Q: What surface of the target does this binder cover?

A: The target is a bacterial DUF7660 domain-containing protein. The binder, an 85-residue minibinder, covers an aromatic patch on its helices, a proline-rich loop and the charged residues around them. All structures and binding outcomes here are computer predictions, not assay measurements.

Q: The target sequence is: MPHDLHQLLKEVADEASFLRFVQALSEDFEEDRAEAARRPPAPHEPSPLGWENGTIGAFLERGASWGEDTQDQDRSPNPWHRCASILFAGKFYE

The starting binder, our initial parent sequence, is: MEELRARLRELVDEVEEYSRRMPVYQFYFIEDPDAIEDEEQLRILIRGYREILAQYQAPGVDFEGFKAAKRRLIEEIEALKRAKA

The two are predicted to dock like this:
């Protein structure tokens, strides 16, 4: 069952909620891979759960890029929430 | 300025609702419209978010069109920041 990553992200405020988000993000990736294996998308189709950055390197690089691009838009970041946002964006940021 | 921020907030919330329902079409860029102080930036964001929302609402959402709308907005914002640096 897909997690509501948007809701979980909103709830991130400390280490415990951050770890819940990271685990949910991990499970979201595994579900995406499982669904893609069951029903392979066509070459032009998106992955089933919207993972656009499917290698570790791409995921990390795109999350970092999102963080850099949004750095001037966050007035008082909670670092747990900020880190969770960066990881979330790594899934799909272009 | 507060009117523009409120307008952007509505668009951000609406885009988030679509992203939750349509996981293959994700967009997440602005968390807090109240943190944005540049009027030109707000107007570009409002226009870009409207384009992204239109992609969600189009019959038979086109993944490449959706990606192009996202990329166009990010590029416009980066160009604005370079022009004001």
């Amino acid at each position: 069952m897909p997690h509501d990553l948007h809701q979980l992200l909103k709830e991130v405020a400390d280490e415990a909620s951050f770890l819940r988000f990271v685990q949910a993000l991990s499970e979201d990736f595994e579900e995406d891979r499982a669904e893609a294996a069951r029903r392979p998308p066509a070459p032009h189709e998106p992955s089933p759960l919207g993972w656009e950055n499917g290698t570790i390197g791409a995921f990390l690089e795109r999350g970092a890029s999102w963080g850099e691009d949004t750095q001037d838009q966050d007035r008082s970041p909670n670092p747990w929430h900020r880190c969770a946002s960066i990881l979330f964006a790594g899934k799909f940021y272009e | 300025m507060e009117e523009l921020r409120a307008r952007l907030r509505e668009l951000v919330d609406e885009v988030e609702e679509y992203s939750r329902r349509m996981p293959v079409y994700q967009f997440y860029f602005i968390e807090d419209p109240d943190a944005i102080e540049d009027e030109e930036q707000l107007r570009i964001l409002i226009r870009g978010y409207r384009e992204i929302l239109a992609q969600y609402q189009a019959p038979g959402v086109d993944f490449e069109g959706f990606k192009a709308a996202k990329r166009r907005l990010i590029e416009e914002i980066e160009a604005l920041k370079r022009a004001k640096a």

Substituted residues are always the binder's, and their contact partners the target's. Trial 1 makes Glu16→His and Ala35→Glu. Glu16, in helix 1, touches His6 and pairs with Lys10; loop residue Ala35 rests against Gln73 and Arg75. Is affinity expected to increase?

A: No, a decrease is expected, so the parent sequence stays. No reliable bound arrangement emerges, though losing the Lys10 salt bridge may contribute.

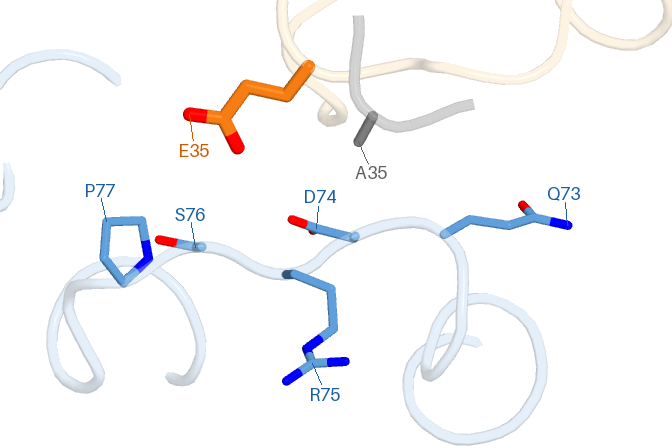
Ala35→Glu near target Gln73, Asp74 and Arg75, with the old side chain gray, the new one orange and target residues blue. Only one of the repeated predictions is pictured each time, with dashes for its possible hydrogen bonds; a bond that most other predictions lack is treated as absent in the text.

Q: Trial 2 makes Val24→Glu and Glu31→Gln in the loop, and Phe63→Tyr in helix 3. Val24 touches Pro46 and Pro48, Glu31 hydrogen-bonds to His81 near Asp74, and Phe63 touches Pro46. Does binding strengthen?

A: Yes, predicted binding strengthens greatly, and this becomes the parent sequence. Glu24 keeps both proline contacts. Gln31 meets Trp66 and hydrogen-bonds to Ser85, while Tyr63 lies along His44, Glu45 and Pro46 and hydrogen-bonds to Glu52. Relieved repulsion from Asp74 and the added hydroxyl probably help, but their effects cannot be separated.

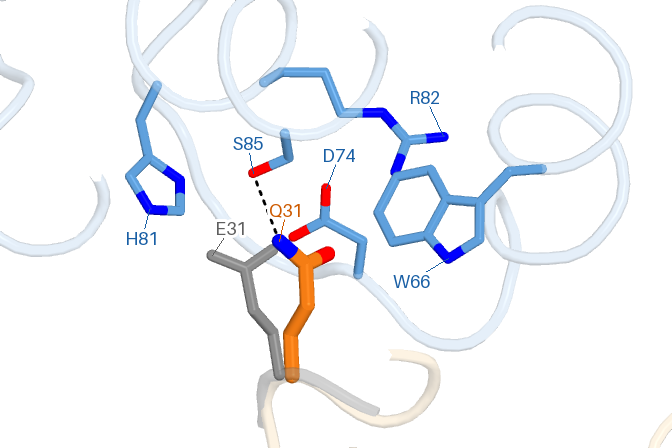
Glu31→Gln near target Trp66, Asp74, His81 and Ser85.

Q: Trial 3 makes Glu16→Gln, Ala35→Asp and Lys70→Asn. Glu16 pairs with Lys10, Ala35 touches Arg75, and Lys70, in helix 3, pairs with Glu94. Upgrade or downgrade?

A: A large predicted downgrade, with the binder's placement uncertain. Removing salt bridges from both helices is a plausible cause.

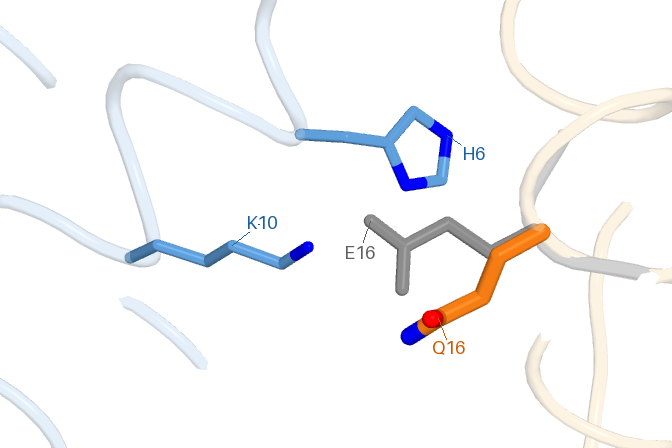
Glu16→Gln, overlaid on the parent pose, near target His6 and Lys10.

Q: Trial 4 makes Gln26→Tyr, Arg71→Ile and Lys81→Arg. Loop residue Gln26 hydrogen-bonds to His6 and touches Phe92. In helix 3, Arg71 grazes Glu94, and Lys81 engages Asp72 and the Asp69 backbone. Is this deleterious?

A: Yes, severely so in the prediction, which finds no convincing fit. Bulkier side chains at 26 and 81 may disrupt those polar contacts.

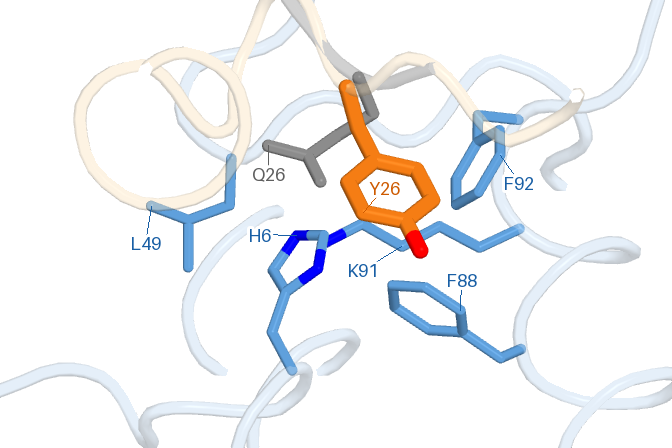
Gln26→Tyr, overlaid on the parent pose, near target His6 and Phe92.

Q: Trial 5 makes Arg20→Glu and Glu24→Asp. Arg20, in helix 1, pairs with Asp4 and touches His6, close to like-charged Lys10; Glu24 touches Pro46 and Pro48. Is binding enhanced?

A: No, modelled binding is diminished. Glu20 trades Asp4 for a salt bridge with Lys10, and the shorter Asp24 loses Pro48. Binder Pro23 and Gln31 also lose hydrogen bonds, suggesting a less well seated loop.

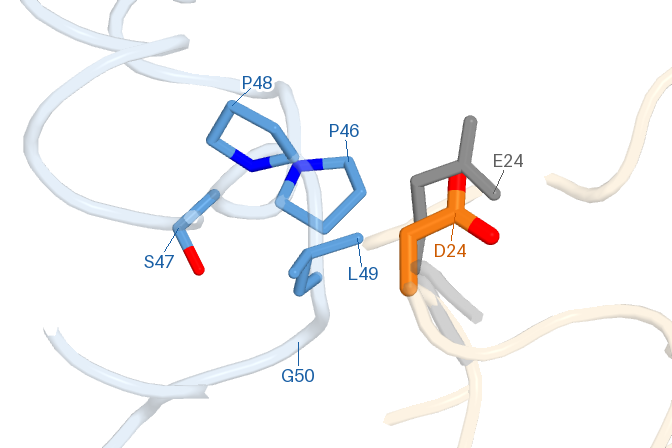
Glu24→Asp near target Pro46 and Pro48.

Q: Trial 6 makes Tyr28→Ser, Lys70→Ala and Ile77→Ser. Loop residue Tyr28 nestles among Leu9, Trp66, Phe88 and Phe92, Lys70 pairs with Glu94, and Ile77 has no steady partner. How would you characterise the effect?

A: Very unfavourable, as predicted without a dependable pose. Serine is probably too small for that hydrophobic patch, and alanine cannot form a salt bridge.

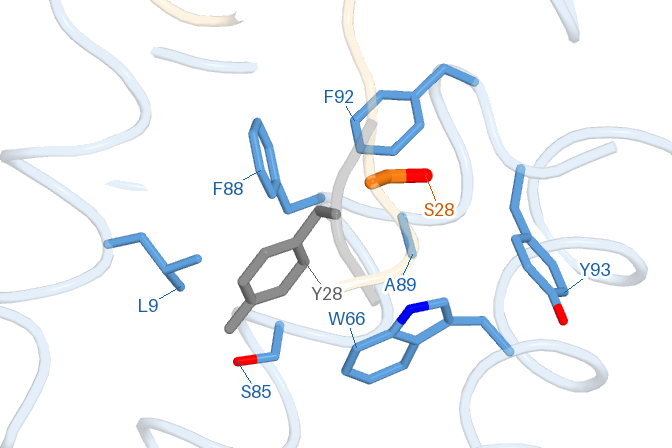
Tyr28→Ser, overlaid on the parent pose, near target Trp66, Phe88 and Phe92.

Q: Trial 7 makes Pro23→Leu, Tyr25→Met and Gln31→Lys, all in the loop. Pro23 touches Leu49 and shares a backbone hydrogen bond with Gly50, Tyr25 touches Pro46, and Gln31 engages Trp66 and Ser85. Should affinity rise?

A: No, a steep fall is expected, with no clear binding mode. Lys31 might be repelled by nearby target Arg82.

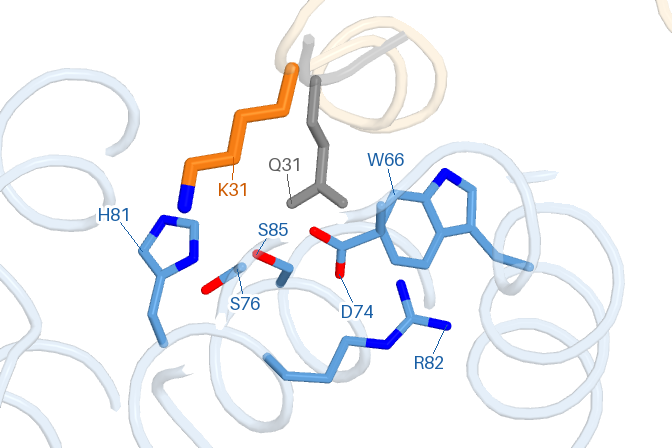
Gln31→Lys, overlaid on the parent pose, near target Trp66, Arg82 and Ser85.

Q: Trial 8 makes Tyr28→Pro, Phe29→Leu and Val61→Phe. Tyr28 fills the aromatic patch, its backbone hydrogen-bonding to Trp66; Phe29 touches Thr70, and Val61 makes no lasting contact. Does binding get stronger?

A: No, it is predicted to get much weaker. Pro28 loses Leu9, Phe88 and that hydrogen bond, Leu29 only brushes His6, and Phe61 stays unengaged. Proline, lacking an aromatic ring and a backbone NH, may reshape the loop.

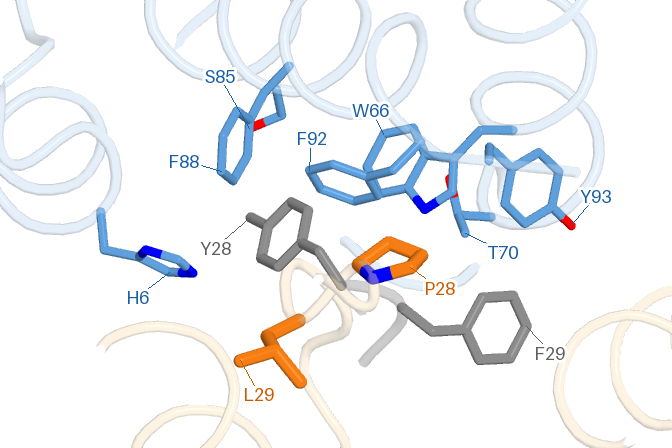
Tyr28→Pro and Phe29→Leu near target Trp66, Thr70 and Phe92.

Q: Trial 9 makes Arg20→Asn and Gln41→Leu. Arg20 pairs with Asp4, while Gln41, in helix 2, has no regular partner. Is this an upgrade or a downgrade?

A: A major computed downgrade. Asn20 keeps only His6, Leu41 skims Asp72, and binder Lys81 releases Asp69 and Asp72. The lost salt bridges may explain it.

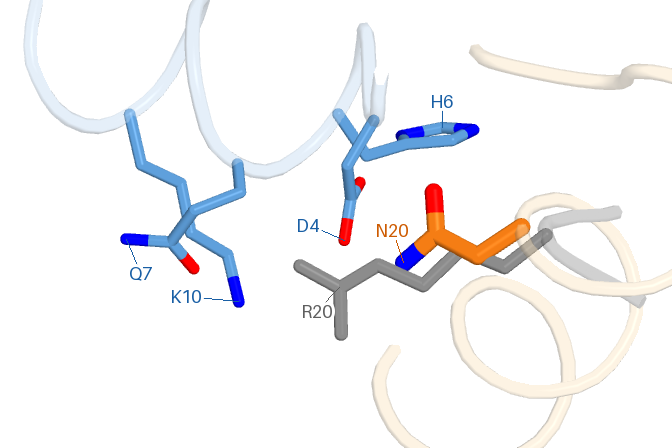
Arg20→Asn near target Asp4, His6 and Lys10.

Q: Trial 10 makes Phe29→Tyr and Ile30→Val in the loop. Phe29 rests on Thr70, and Ile30 grazes Gln73. Is this deleterious?

A: No, it is predicted to be advantageous, and becomes the parent sequence. Tyr29 keeps Thr70 and adds a hydrogen bond to the Asp69 backbone, while Val30 still only grazes Gln73. The hydroxyl is the likelier contributor, though the substitutions come together.

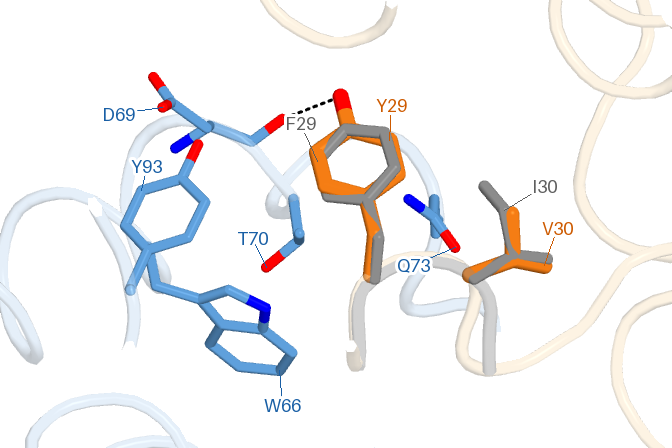
Phe29→Tyr and Ile30→Val near target Asp69, Thr70 and Gln73.

Q: Trial 11 makes Tyr28→Pro, Gln31→Glu and Tyr63→Phe. Tyr28 occupies the aromatic patch, Gln31 now hydrogen-bonds to Gln73, Arg82 and Ser85, and Tyr63 to Glu52. Is binding enhanced?

A: No, predicted binding is sharply diminished. Pro28 retains only Phe88 and Phe92, Glu31 touches Trp66 and His81, and Phe63 loses Glu52. Each position gives up its hydrogen bonding, probably compounding the lost packing.

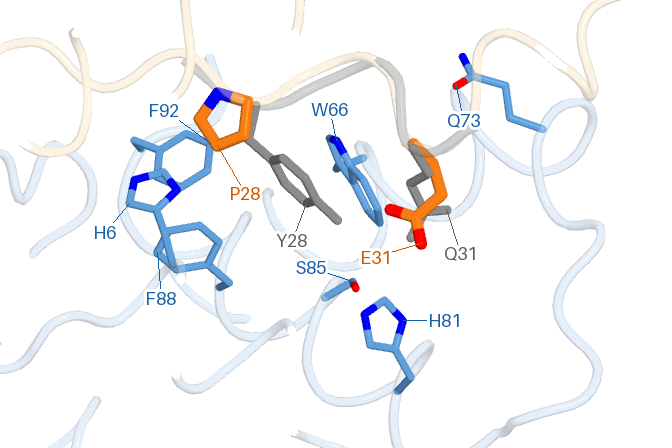
Gln31→Glu and Tyr28→Pro near target Trp66, His81, Ser85 and Phe88.

Q: Trial 12 makes Pro23→Leu, Tyr63→Glu and Lys67→Arg. Pro23 meets Leu49 and Gly50, Tyr63 bonds to Glu52, and Lys67, in helix 3, pairs with Glu94. What is the effect?

A: Unfavourable: modelled binding suffers. Leu23 and Arg67 keep the old contacts and add Pro2 and Glu52, respectively. Glu63 loses His44 and puts negative charge beside Glu52, making it the likeliest liability.

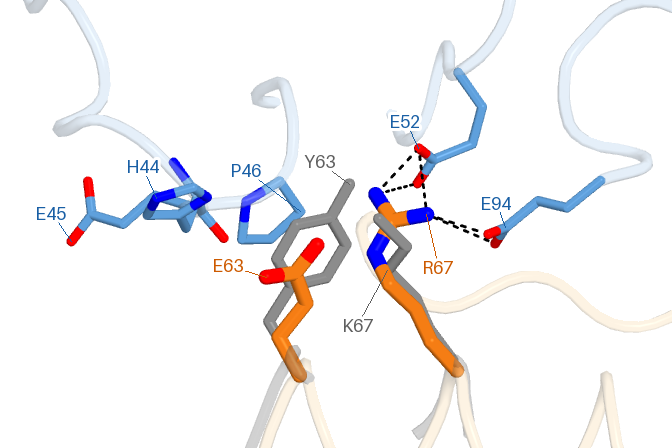
Tyr63→Glu and Lys67→Arg near target Pro46, Glu52 and Glu94.

Q: Trial 13 makes Glu24→Asp and Tyr63→Phe. Glu24 touches Pro46 and Pro48; Tyr63 spans His44, Glu45, Pro46 and Glu52. Is higher affinity expected?

A: No, a large decrease is expected. Asp24 keeps both prolines, but Phe63 loses His44 and the Glu52 hydrogen bond. This suggests the hydroxyl matters, although Asp24 may share responsibility.

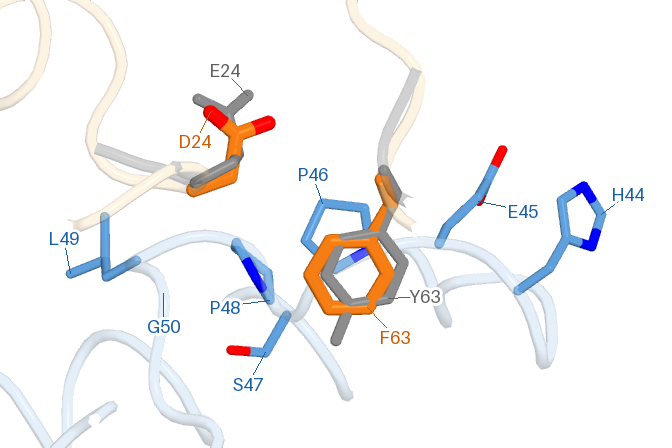
Tyr63→Phe and Glu24→Asp near target His44, Glu45, Pro46 and Pro48.

Q: Trial 14 makes Arg20→Thr, Tyr28→Ile and Lys67→Ser. Arg20 pairs with Asp4 and Lys67 with Glu94, while Tyr28 hydrogen-bonds to Ser85 within the aromatic patch. Does this strengthen binding?

A: No, computed binding weakens. Thr20 touches only His6, and Ser67 disengages. Ile28 loses Leu9 and Ser85 but keeps Phe88, Phe92 and the backbone bond to Trp66, so it may partly stand in for tyrosine.

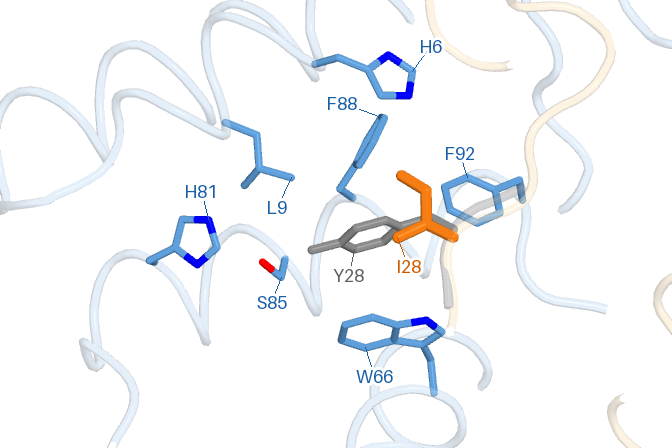
Tyr28→Ile near target Trp66, Ser85, Phe88 and Phe92.

Q: Trial 15 makes Pro23→Val, Tyr29→Phe and Glu78→Asp. Pro23 meets Leu49 and Gly50, Tyr29 engages Asp69 and Thr70, and Glu78, in helix 3, lies against like-charged Asp69. Upgrade or downgrade?

A: A substantial predicted downgrade. Val23 lands on the aromatic patch, Phe29 moves to Gln73, and Asp78 has no stable contact. The binder apparently shifts out of register, for reasons the contacts leave unclear.

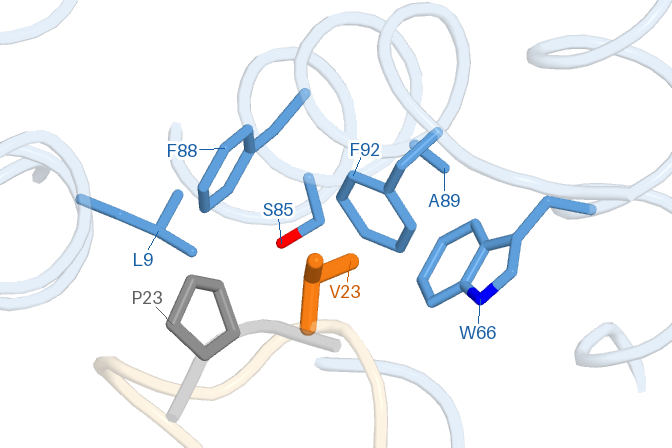
Pro23→Val, with the old binder overlaid on the new pose, near target Trp66, Phe88 and Phe92.

Q: Trial 16 makes Tyr29→Phe, Gln41→Glu and Ile74→Val. Tyr29 bonds to the Asp69 backbone, Gln41 brushes Asp72, and Ile74, in helix 3, leans on Tyr93. Does this harm binding?

A: Yes, badly, according to a prediction that leaves the pose unresolved. The missing hydroxyl, an acid near Asp72 and reduced packing against Tyr93 could all contribute.

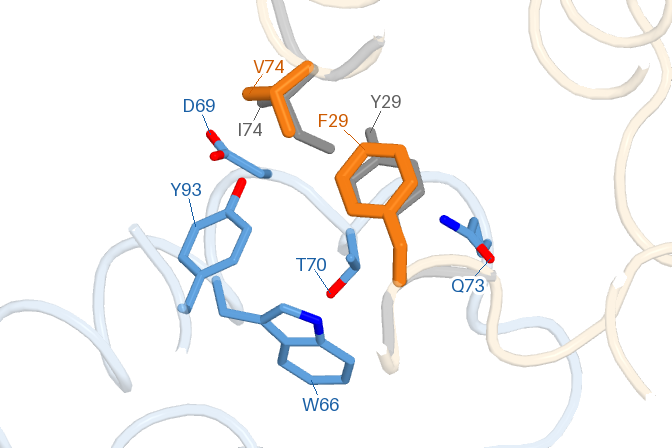
Tyr29→Phe and Ile74→Val, overlaid on the parent pose, near target Asp69, Thr70 and Tyr93.

Q: Trial 17 makes Tyr29→Phe and Lys70→Ala. Tyr29 contacts Asp69 and Thr70, and Lys70 pairs with Glu94. Is binding enhanced?

A: No, it is predicted to be greatly diminished, and no trustworthy complex emerges. Giving up a hydrogen bond and a salt bridge together is the probable cost.

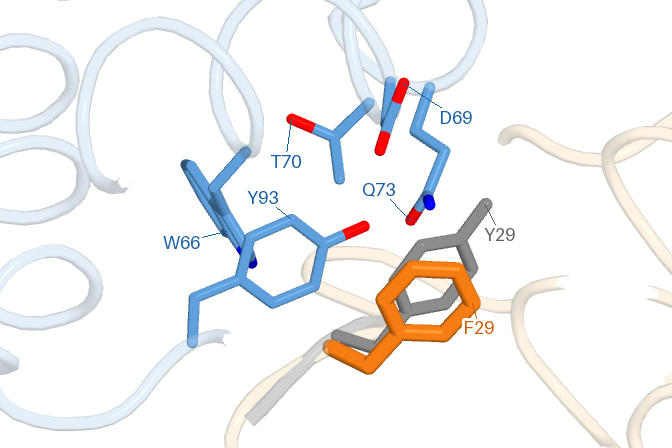
Tyr29→Phe, overlaid on the parent pose, near target Asp69 and Thr70.

Q: Trial 18 makes Val61→Phe, Glu64→Ala and Lys70→Arg. Val61 lacks a steady partner, Glu64 skims His44, and Lys70 pairs with Glu94. How would you characterise this one?

A: Strongly unfavourable in the model. Phe61 and Ala64 make no lasting contact, while Arg70 pairs with both Glu52 and Glu94. However, binder Pro23 and Gln26 lose hydrogen bonds and Glu24 loses Pro48, so a disturbed loop may outweigh the extra salt bridge.

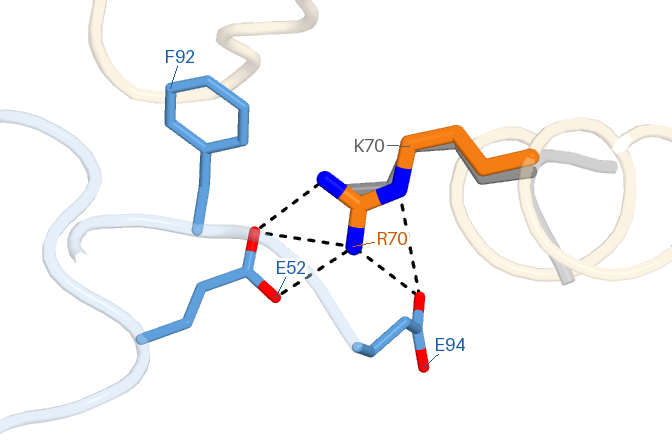
Lys70→Arg near target Glu52, Phe92 and Glu94.

Q: Which design is best overall?

A: The one from trial 10, carrying Val24→Glu, Phe29→Tyr, Ile30→Val, Glu31→Gln and Phe63→Tyr. It is predicted to bind far better than the start, with a confidently modelled interface.

Its sequence is: MEELRARLRELVDEVEEYSRRMPEYQFYYVQDPDAIEDEEQLRILIRGYREILAQYQAPGVDYEGFKAAKRRLIEEIEALKRAKA

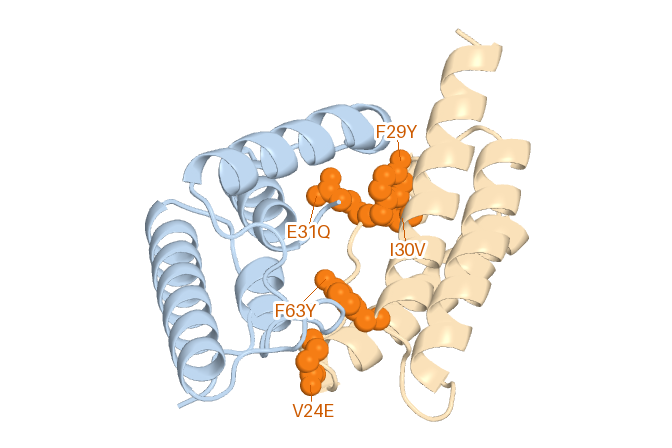
The whole final complex, with the target pale blue, the binder pale orange and side chains that differ from the start as orange spheres.

Q: What does this target want from a binder?

A: The predictions favour a loop that sets Tyr28 among target Leu9, Trp66, Phe88 and Phe92. Around it they favour uncharged hydrogen-bonding side chains: Tyr29 for the Asp69 backbone, Gln31 for Arg82 and Ser85, and Tyr63 for Glu52. Binder Pro23 and Glu24 fit against the proline-rich loop. At the rim, opposite charges pair binder Glu16 with Lys10, Arg20 with Asp4, Lys67 and Lys70 with Glu94, and Lys81 with Asp72.

Every trial combines substitutions, so single-position preferences remain inferences. Still, the predictions disfavour shrinking Tyr28 or Glu24, replacing Pro23, removing the hydroxyls at 29 and 63, putting charge at 31 or an acid at 63, and stripping the rim's salt bridges.